# Mutating a minibinder against a sesame Bet v I family protein

The target is a Bet v I/Major latex protein domain-containing protein from Sesamum, possibly shown as a single domain.

Target sequence: MDQLEKLETSIPISSSADKFFNFFRNDMNLLVNVVPANFQSVELISGEDGSVGAVKRWKYVLGEISLSVDLETVAIDEGARSITFKAVDGDVLVLYKTYGFTIAVSDGLVVWTIFYEKAFITALLQMLMLPLRPWLLSWWIFTFSPINNTRRTNRGRWETI

Starting minibinder: SLEGMSLEEFRRQFRRNYRLLKERGFPAASALLRYKLREYSGSDSEDDEFSDEEFDRGVEGIYREVRRLLRQ

The predicted pose of the binder on its target:
Amino acid sequence: MDQLEKLETSIPISSSADKFFNFFRNDMNLLVNVVPANFQSVELISGEDGSVGAVKRWKYVLGEISLSVDLETVAIDEGARSITFKAVDGDVLVLYKTYGFTIAVSDGLVVWTIFYEKAFITALLQMLMLPLRPWLLSWWIFTFSPINNTRRTNRGRWETI
Amino acid sequence: SLEGMSLEEFRRQFRRNYRLLKERGFPAASALLRYKLREYSGSDSEDDEFSDEEFDRGVEGIYREVRRLLRQ
């Protein structure tokens, strides 16, 4: 039986928790416009955008590799300022049997939590002495942190977060 | 997990996943597996050119390594 694993990291933020959360709650599609080098497209595949059960297909770049993931919104907790997504299809599921993450925002801090189970190949690679870190394959942590902490500027290319 | 997996199931999973790693551009992972395949198959090929016999021999070698490591 594969083990469900959890990886958590905290990132300080300078904006209000409500404002930072609102970006992920309502404006996440804008990543295609704000960071086009990393986020190539987003497409609603099923459900209603902004609702639990919505599935969106994201095409993105990690390093020089183009990837795709179908993310389902599985929980939204407005009071706790948290949103949980789960991969239901896509490249991350080559390496992980299950993969999901929660963004939780409080004053001065965002906490990113990744939940995953290793797939056959990842367990094999770890046994053969090439362990993979789950967050190295998660574009949300490595791509979002600098952008989500960006202060308002008059440069016109950056959206307020 | 790997623990209860028969050689037949291991071959099926390995072939499927090795192909996917190569197609999806995970070069460090595919390179490690290719090195292990070459080691156990006896192939002198410098690239990903294994005959079916060489590939199956390589995968069986990796399977035996995994079984040995699990006993440690």

All structures and binding effects described here are computed predictions, not experimental measurements.

## Helix 2 and the target's L130 loop

The first mutant, L32K in binder helix 2, is far more likely to bind than the starting design, by the model. The leucine touches only target L130. The lysine lies against target L125, L130 and L132 and hydrogen bonds to the backbone of L130 and P131. Lysine probably suits this loop because its hydrocarbon stem can rest among leucines while its amino group reaches backbone carbonyls. Nearby, binder K36 gains contact with target L130, and binder A28 meets the target's terminal I161, forming a backbone hydrogen bond. This mutant becomes the parent, the best design so far, on which further mutations are made.

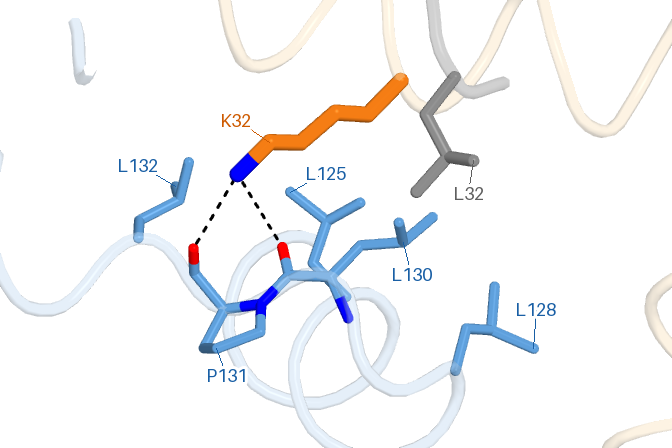
L32K beside target L125, L130, P131 and L132, with the old side chain in gray, the new one in orange and target residues in blue. Only one of the repeated predictions is pictured each time, with dashes for its possible hydrogen bonds; a bond that most other predictions lack is treated as absent in the text.

## Helices 1 and 3

With F14Q in helix 1, predicted binding is far weaker. The parent's phenylalanine sits against target F120 and L124, whereas the mutant has no reliably placed complex. A polar amide is likely a poor substitute for an aromatic ring on this hydrophobic patch.

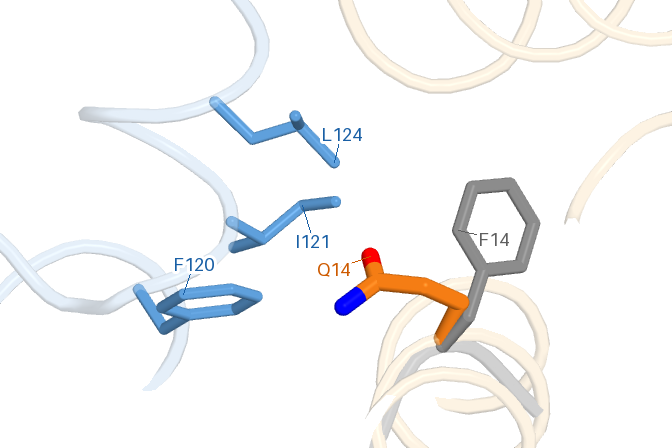
F14Q near target F120, I121 and L124.

Q13R/R24M, both in helix 1, is computed to be unfavorable. Binder residue 13 touches target F120 as either glutamine or arginine. At position 24, methionine gives up the arginine's salt bridge to target D91 and instead rests against D91 and V94. Binder F14 and N17 also lose contact with target F120, and binder L2 with A123. Loosening around F120 may matter, but the two mutations cannot be judged separately.

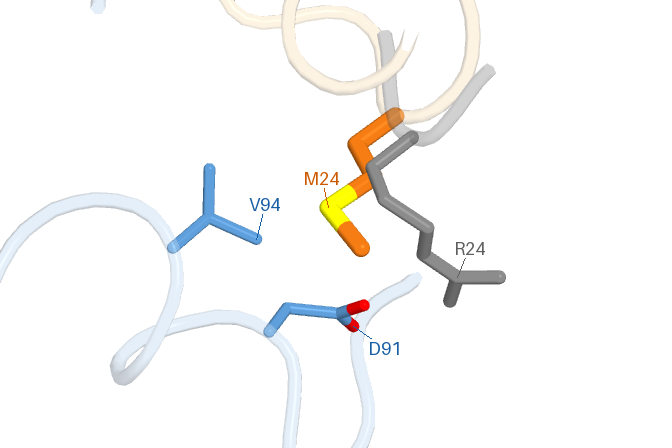
R24M with target D91 and V94.

Predicted binding is stronger for R24I/L70F, which changes helices 1 and 3. Isoleucine also trades the salt bridge for contact with target D91 and V94, so that charge pair appears dispensable. Binder F70 meets target M127, as the leucine did, and binder P27 gains contact with target I161. A branched hydrophobe may suit V94, and an aromatic ring can pair well with methionine, but either mutation could supply the gain. Both pass into the new parent.

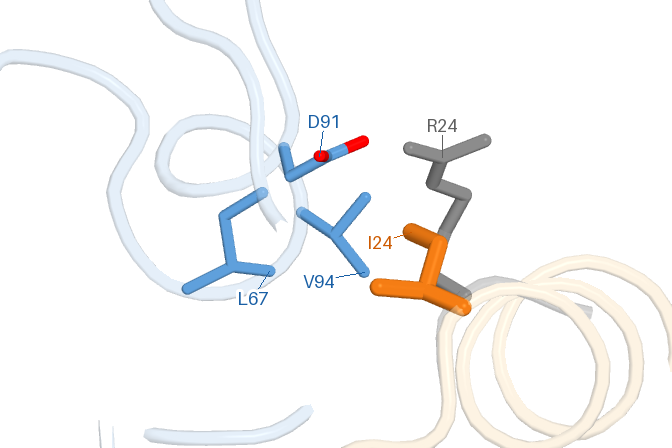
R24I among target L67, D91 and V94.

F14P/L69P makes the binder much less likely to bind, by the model. It removes F14 from target F120 and L124 and takes L69, in helix 3, away from target M127; no dependable arrangement of the chains emerges. Proline lacks the backbone NH that a helix uses for hydrogen bonding, so damage to both helices may compound the loss of side chains.

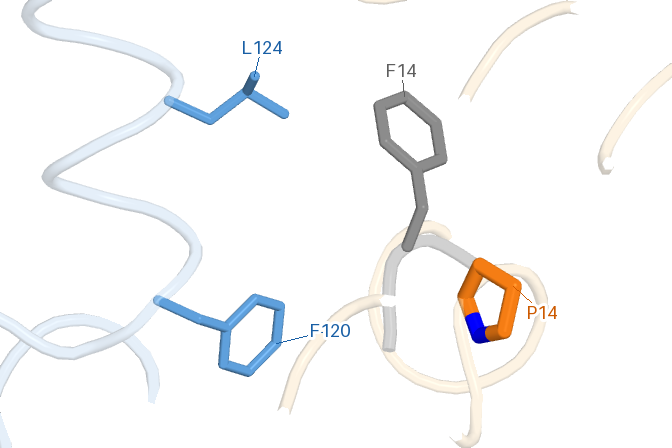
F14P next to target F120 and L124.

L69A leaves predicted binding essentially unchanged. Alanine only grazes target M127, and binder F26 and P27 lose contact with target I161. The leucine's bulk therefore seems to contribute little, provided a helix-friendly residue replaces it. With no gain, the parent keeps L69.

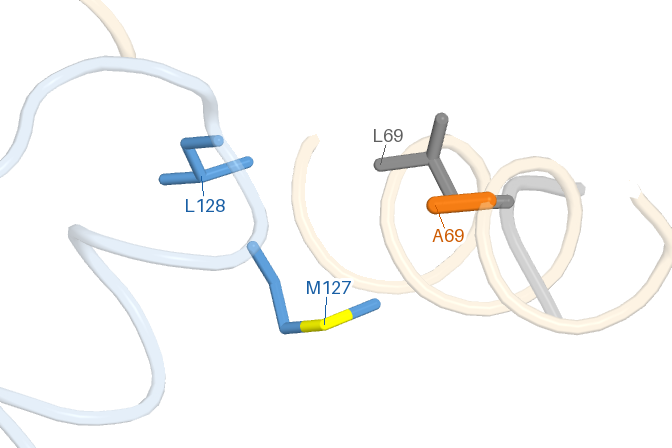
L69A near target M127 and L128.

## The loop between helices 1 and 2 and its flanks

F26N, in the binder loop after helix 1, is computed to be highly unfavorable. The phenylalanine is surrounded by target L67, D91, V94, L95 and I161, and without it the model cannot settle on a binding mode. A small, polar asparagine probably leaves this mostly hydrophobic hollow unfilled.

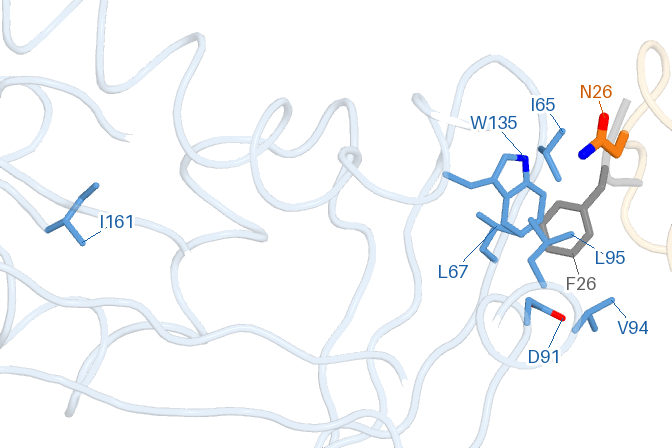
F26N amid target L67, D91, V94, L95 and I161.

For K32L/K36D in helix 2, predicted binding is far weaker. The parent's K32 hydrogen bonds to the backbone of target L130 and P131, while its K36 lies along target L128 and L130. The mutant's position on the target is uncertain. Leucine cannot make those hydrogen bonds, and aspartate puts a short, charged group beside leucines. The result agrees with the earlier preference for lysine at 32, but leaves the separate cost of K36D unknown.

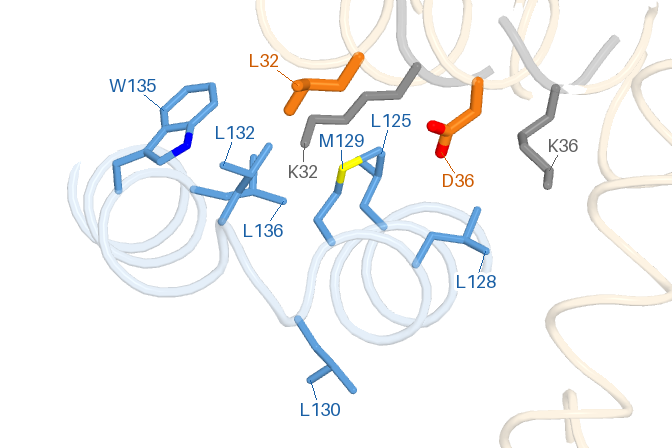
K32L/K36D near target L125, L128, L130 and L132.

L20M/L21V, in helix 1, is more likely to bind, by the model. Methionine keeps the leucine's contact with target V94. The smaller valine at 21 retains target I121 but no longer reaches V94. These contacts do not explain the gain, though a subtle improvement in fit between hydrophobic side chains is possible. The pair is carried forward together as the new parent.

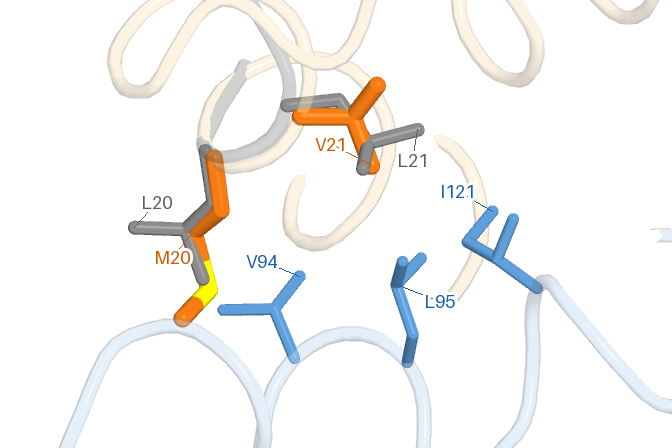
L20M/L21V with target V94, L95 and I121.

The mutant I24G/P27F is computed to be strongly unfavorable. Glycine gives up the isoleucine's contacts with target D91 and V94 and merely brushes I65. At the start of helix 2, phenylalanine touches target I65 just as proline does, while binder K32 loses its hydrogen bond to target L130. Removing a side chain at 24 and a rigid proline at 27 may loosen both sides of the binder's loop.

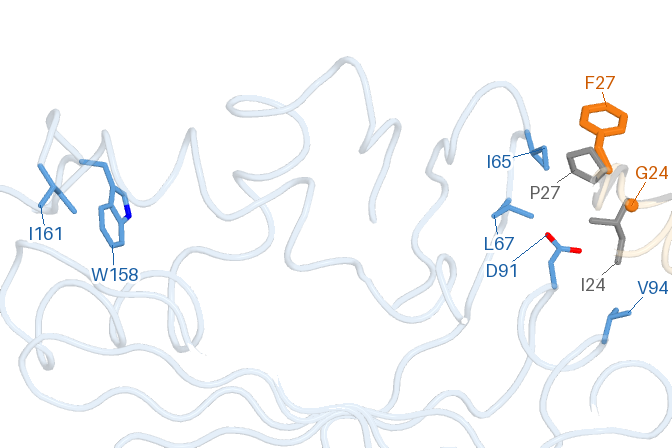
I24G/P27F near target I65, D91, V94 and I161.

Predicted binding is much weaker with I24V/L33Q, and the binder shifts on the target. Residue 24 moves from target D91 and V94 to L62, while residue 33, in helix 2, leaves target I121 and L125 for M129. Binder F10 exchanges target F120 for I121, and binder L2 loses A123 and L124. Binder F14 gains target L125 and binder N17 hydrogen bonds to T122, evidently without compensating. Putting a polar group at 33 is the larger chemical change and a plausible cause, although the shorter valine may contribute.

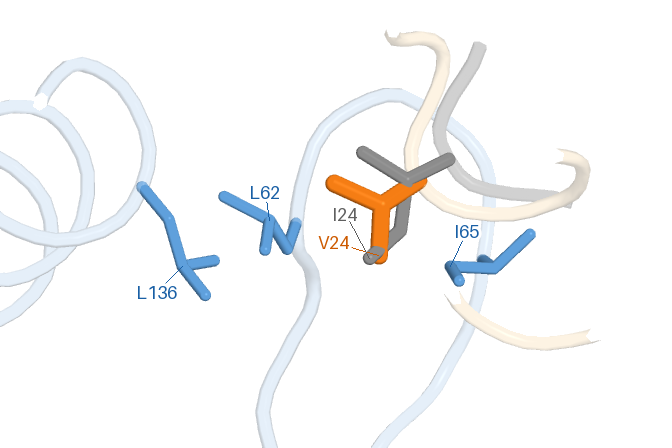
I24V near target L62, I65 and L136, with the old binder laid onto the new pose.

## The three helices and the F26 loop

V66L/F70W enlarges two helix 3 side chains and is less likely to bind, by the model. Where valine touches only target M127, leucine reaches L124, M127 and L128, but the tryptophan at 70 keeps little of the phenylalanine's contact with M127. Binder I62 switches from target L124 to L128. The added bulk may displace the helix; a residue that touches more neighbors does not guarantee a better design.

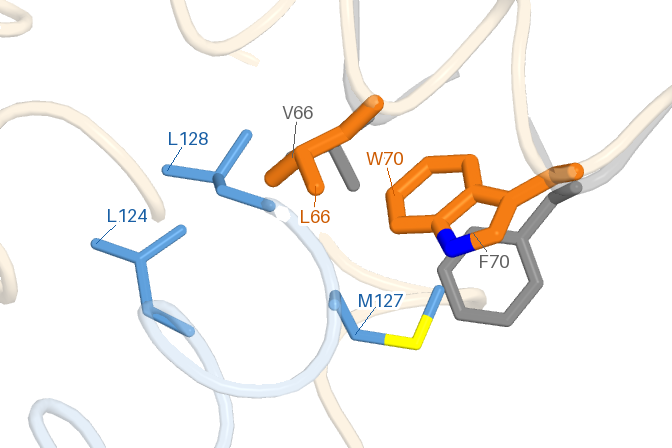
V66L/F70W against target L124, M127 and L128.

F10E/K32G is computed to be very unfavorable. In the parent, F10 in helix 1 covers target F120 and L124, and K32 holds the loop at target L130 and P131. The mutant cannot be placed with confidence. Glutamate brings charge to a hydrophobic patch, and glycine removes both the lysine's stem and its hydrogen bonds, so either could be responsible.

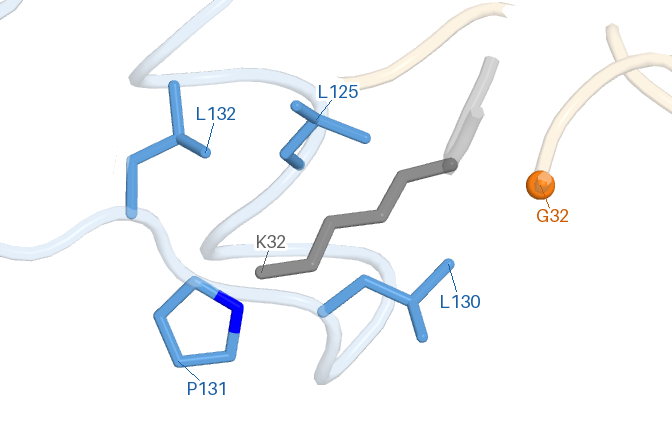
K32G near target L125, L130, P131 and L132, with the mutant laid onto the parent's pose.

The single mutation F14R is far less likely to bind, by the model, which finds no convincing complex once the ring leaves target F120 and L124. Arginine is large, but its charged end prefers water or an acidic partner. Together with the glutamine result, this suggests that position 14 needs hydrophobic character as well as size.

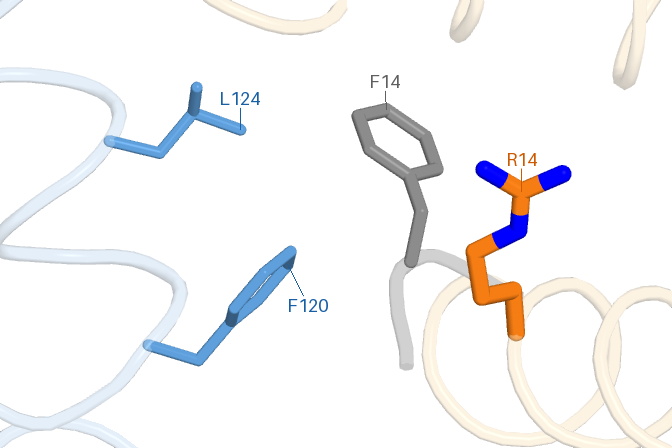
F14R beside target F120 and L124, with the mutant laid onto the parent's pose.

With V21Y/P27W, predicted binding is far weaker. Compact residues touching target I121 and I65, respectively, become large aromatics, and the binding mode is no longer well defined. Crowding is a reasonable guess. Both mutants with an aromatic at 27 fare poorly, but each carries another mutation.

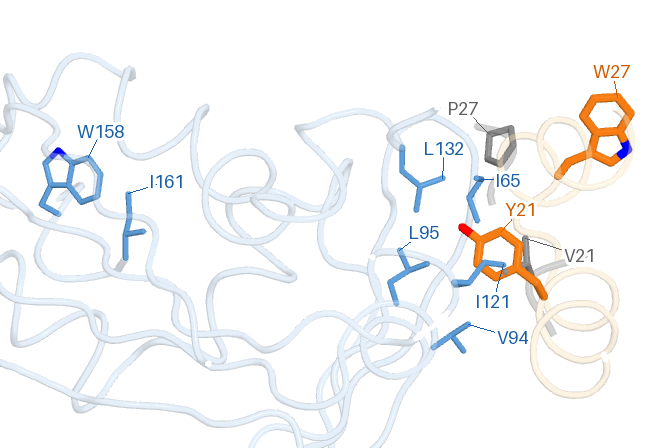
V21Y/P27W among target I65, V94, L95 and I121.

V66P is computed to be severely unfavorable. The valine rests against target M127, and the proline mutant yields no trustworthy placement. Because the two residues are similar in size, distortion of helix 3 seems a likelier explanation than lost bulk.

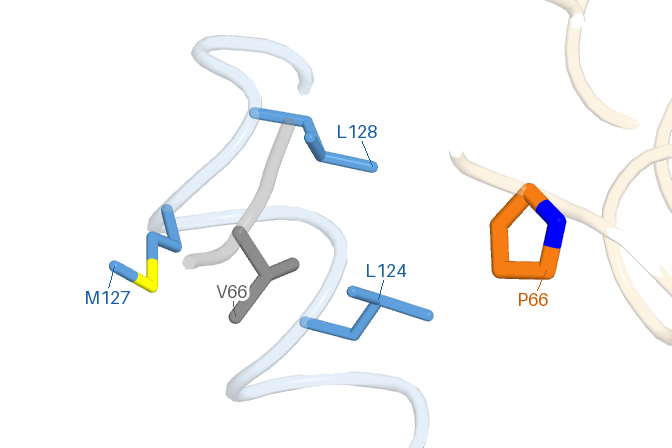
V66P near target L124, M127 and L128, with the mutant laid onto the parent's pose.

F26N/K32L is much less likely to bind, by the model. It removes the ring that contacts target L67, D91, L95 and I161, along with the side-chain hydrogen bonds to the backbone of target L130 and P131, and the complex becomes uncertain. This matches the single mutants in earlier backgrounds, which favor phenylalanine over asparagine at 26 and lysine over leucine at 32.

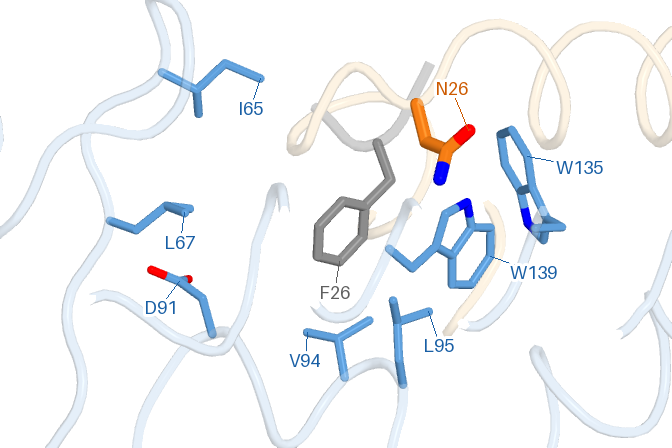
F26N near target L67, D91, V94 and L95.

## The whole interface

The best design overall carries L20M/L21V/R24I/L32K/L70F. Its interface is confidently modelled, and its predicted binding is far stronger than that of the starting design.

Final minibinder: SLEGMSLEEFRRQFRRNYRMVKEIGFPAASAKLRYKLREYSGSDSEDDEFSDEEFDRGVEGIYREVRRLFRQ

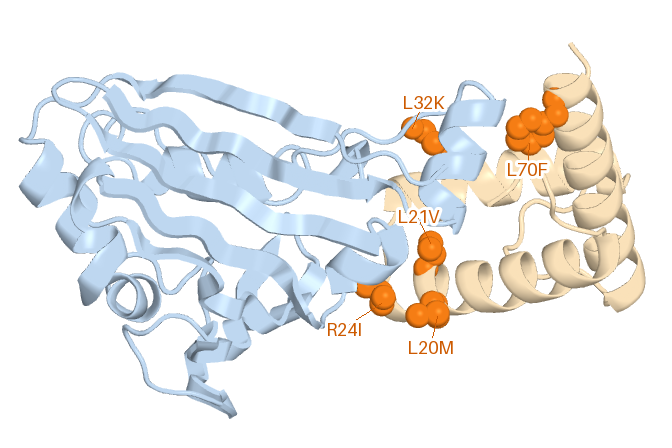
The final complex, with the target in pale blue, the binder in pale orange and side chains that differ from the start as orange spheres.

The predictions favor a largely hydrophobic binding face with a precisely placed polar group. Single mutants give the clearest support to three binder positions: an aromatic F14 against target F120 and L124, an aromatic F26 in the hollow around target L67 and L95, and K32, whose stem lies among leucines while its tip bonds to the backbone of target L130 and P131.

Paired mutations give softer support to hydrophobic residues at binder positions 10 and 33, to M20 and I24 by target V94, to compact residues at 21 and 27, and to keeping K36. A salt bridge to target D91 appears unnecessary. Along target M127, the model favors an intact helix 3 with V66 and F70 over the bulkier pair, while position 69 tolerates alanine.

The changes to avoid, by these predictions, are polar or charged replacements for the interface phenylalanines, loss of the lysine at 32, new prolines inside the helices and, less certainly, oversized side chains where compact ones already reach the target.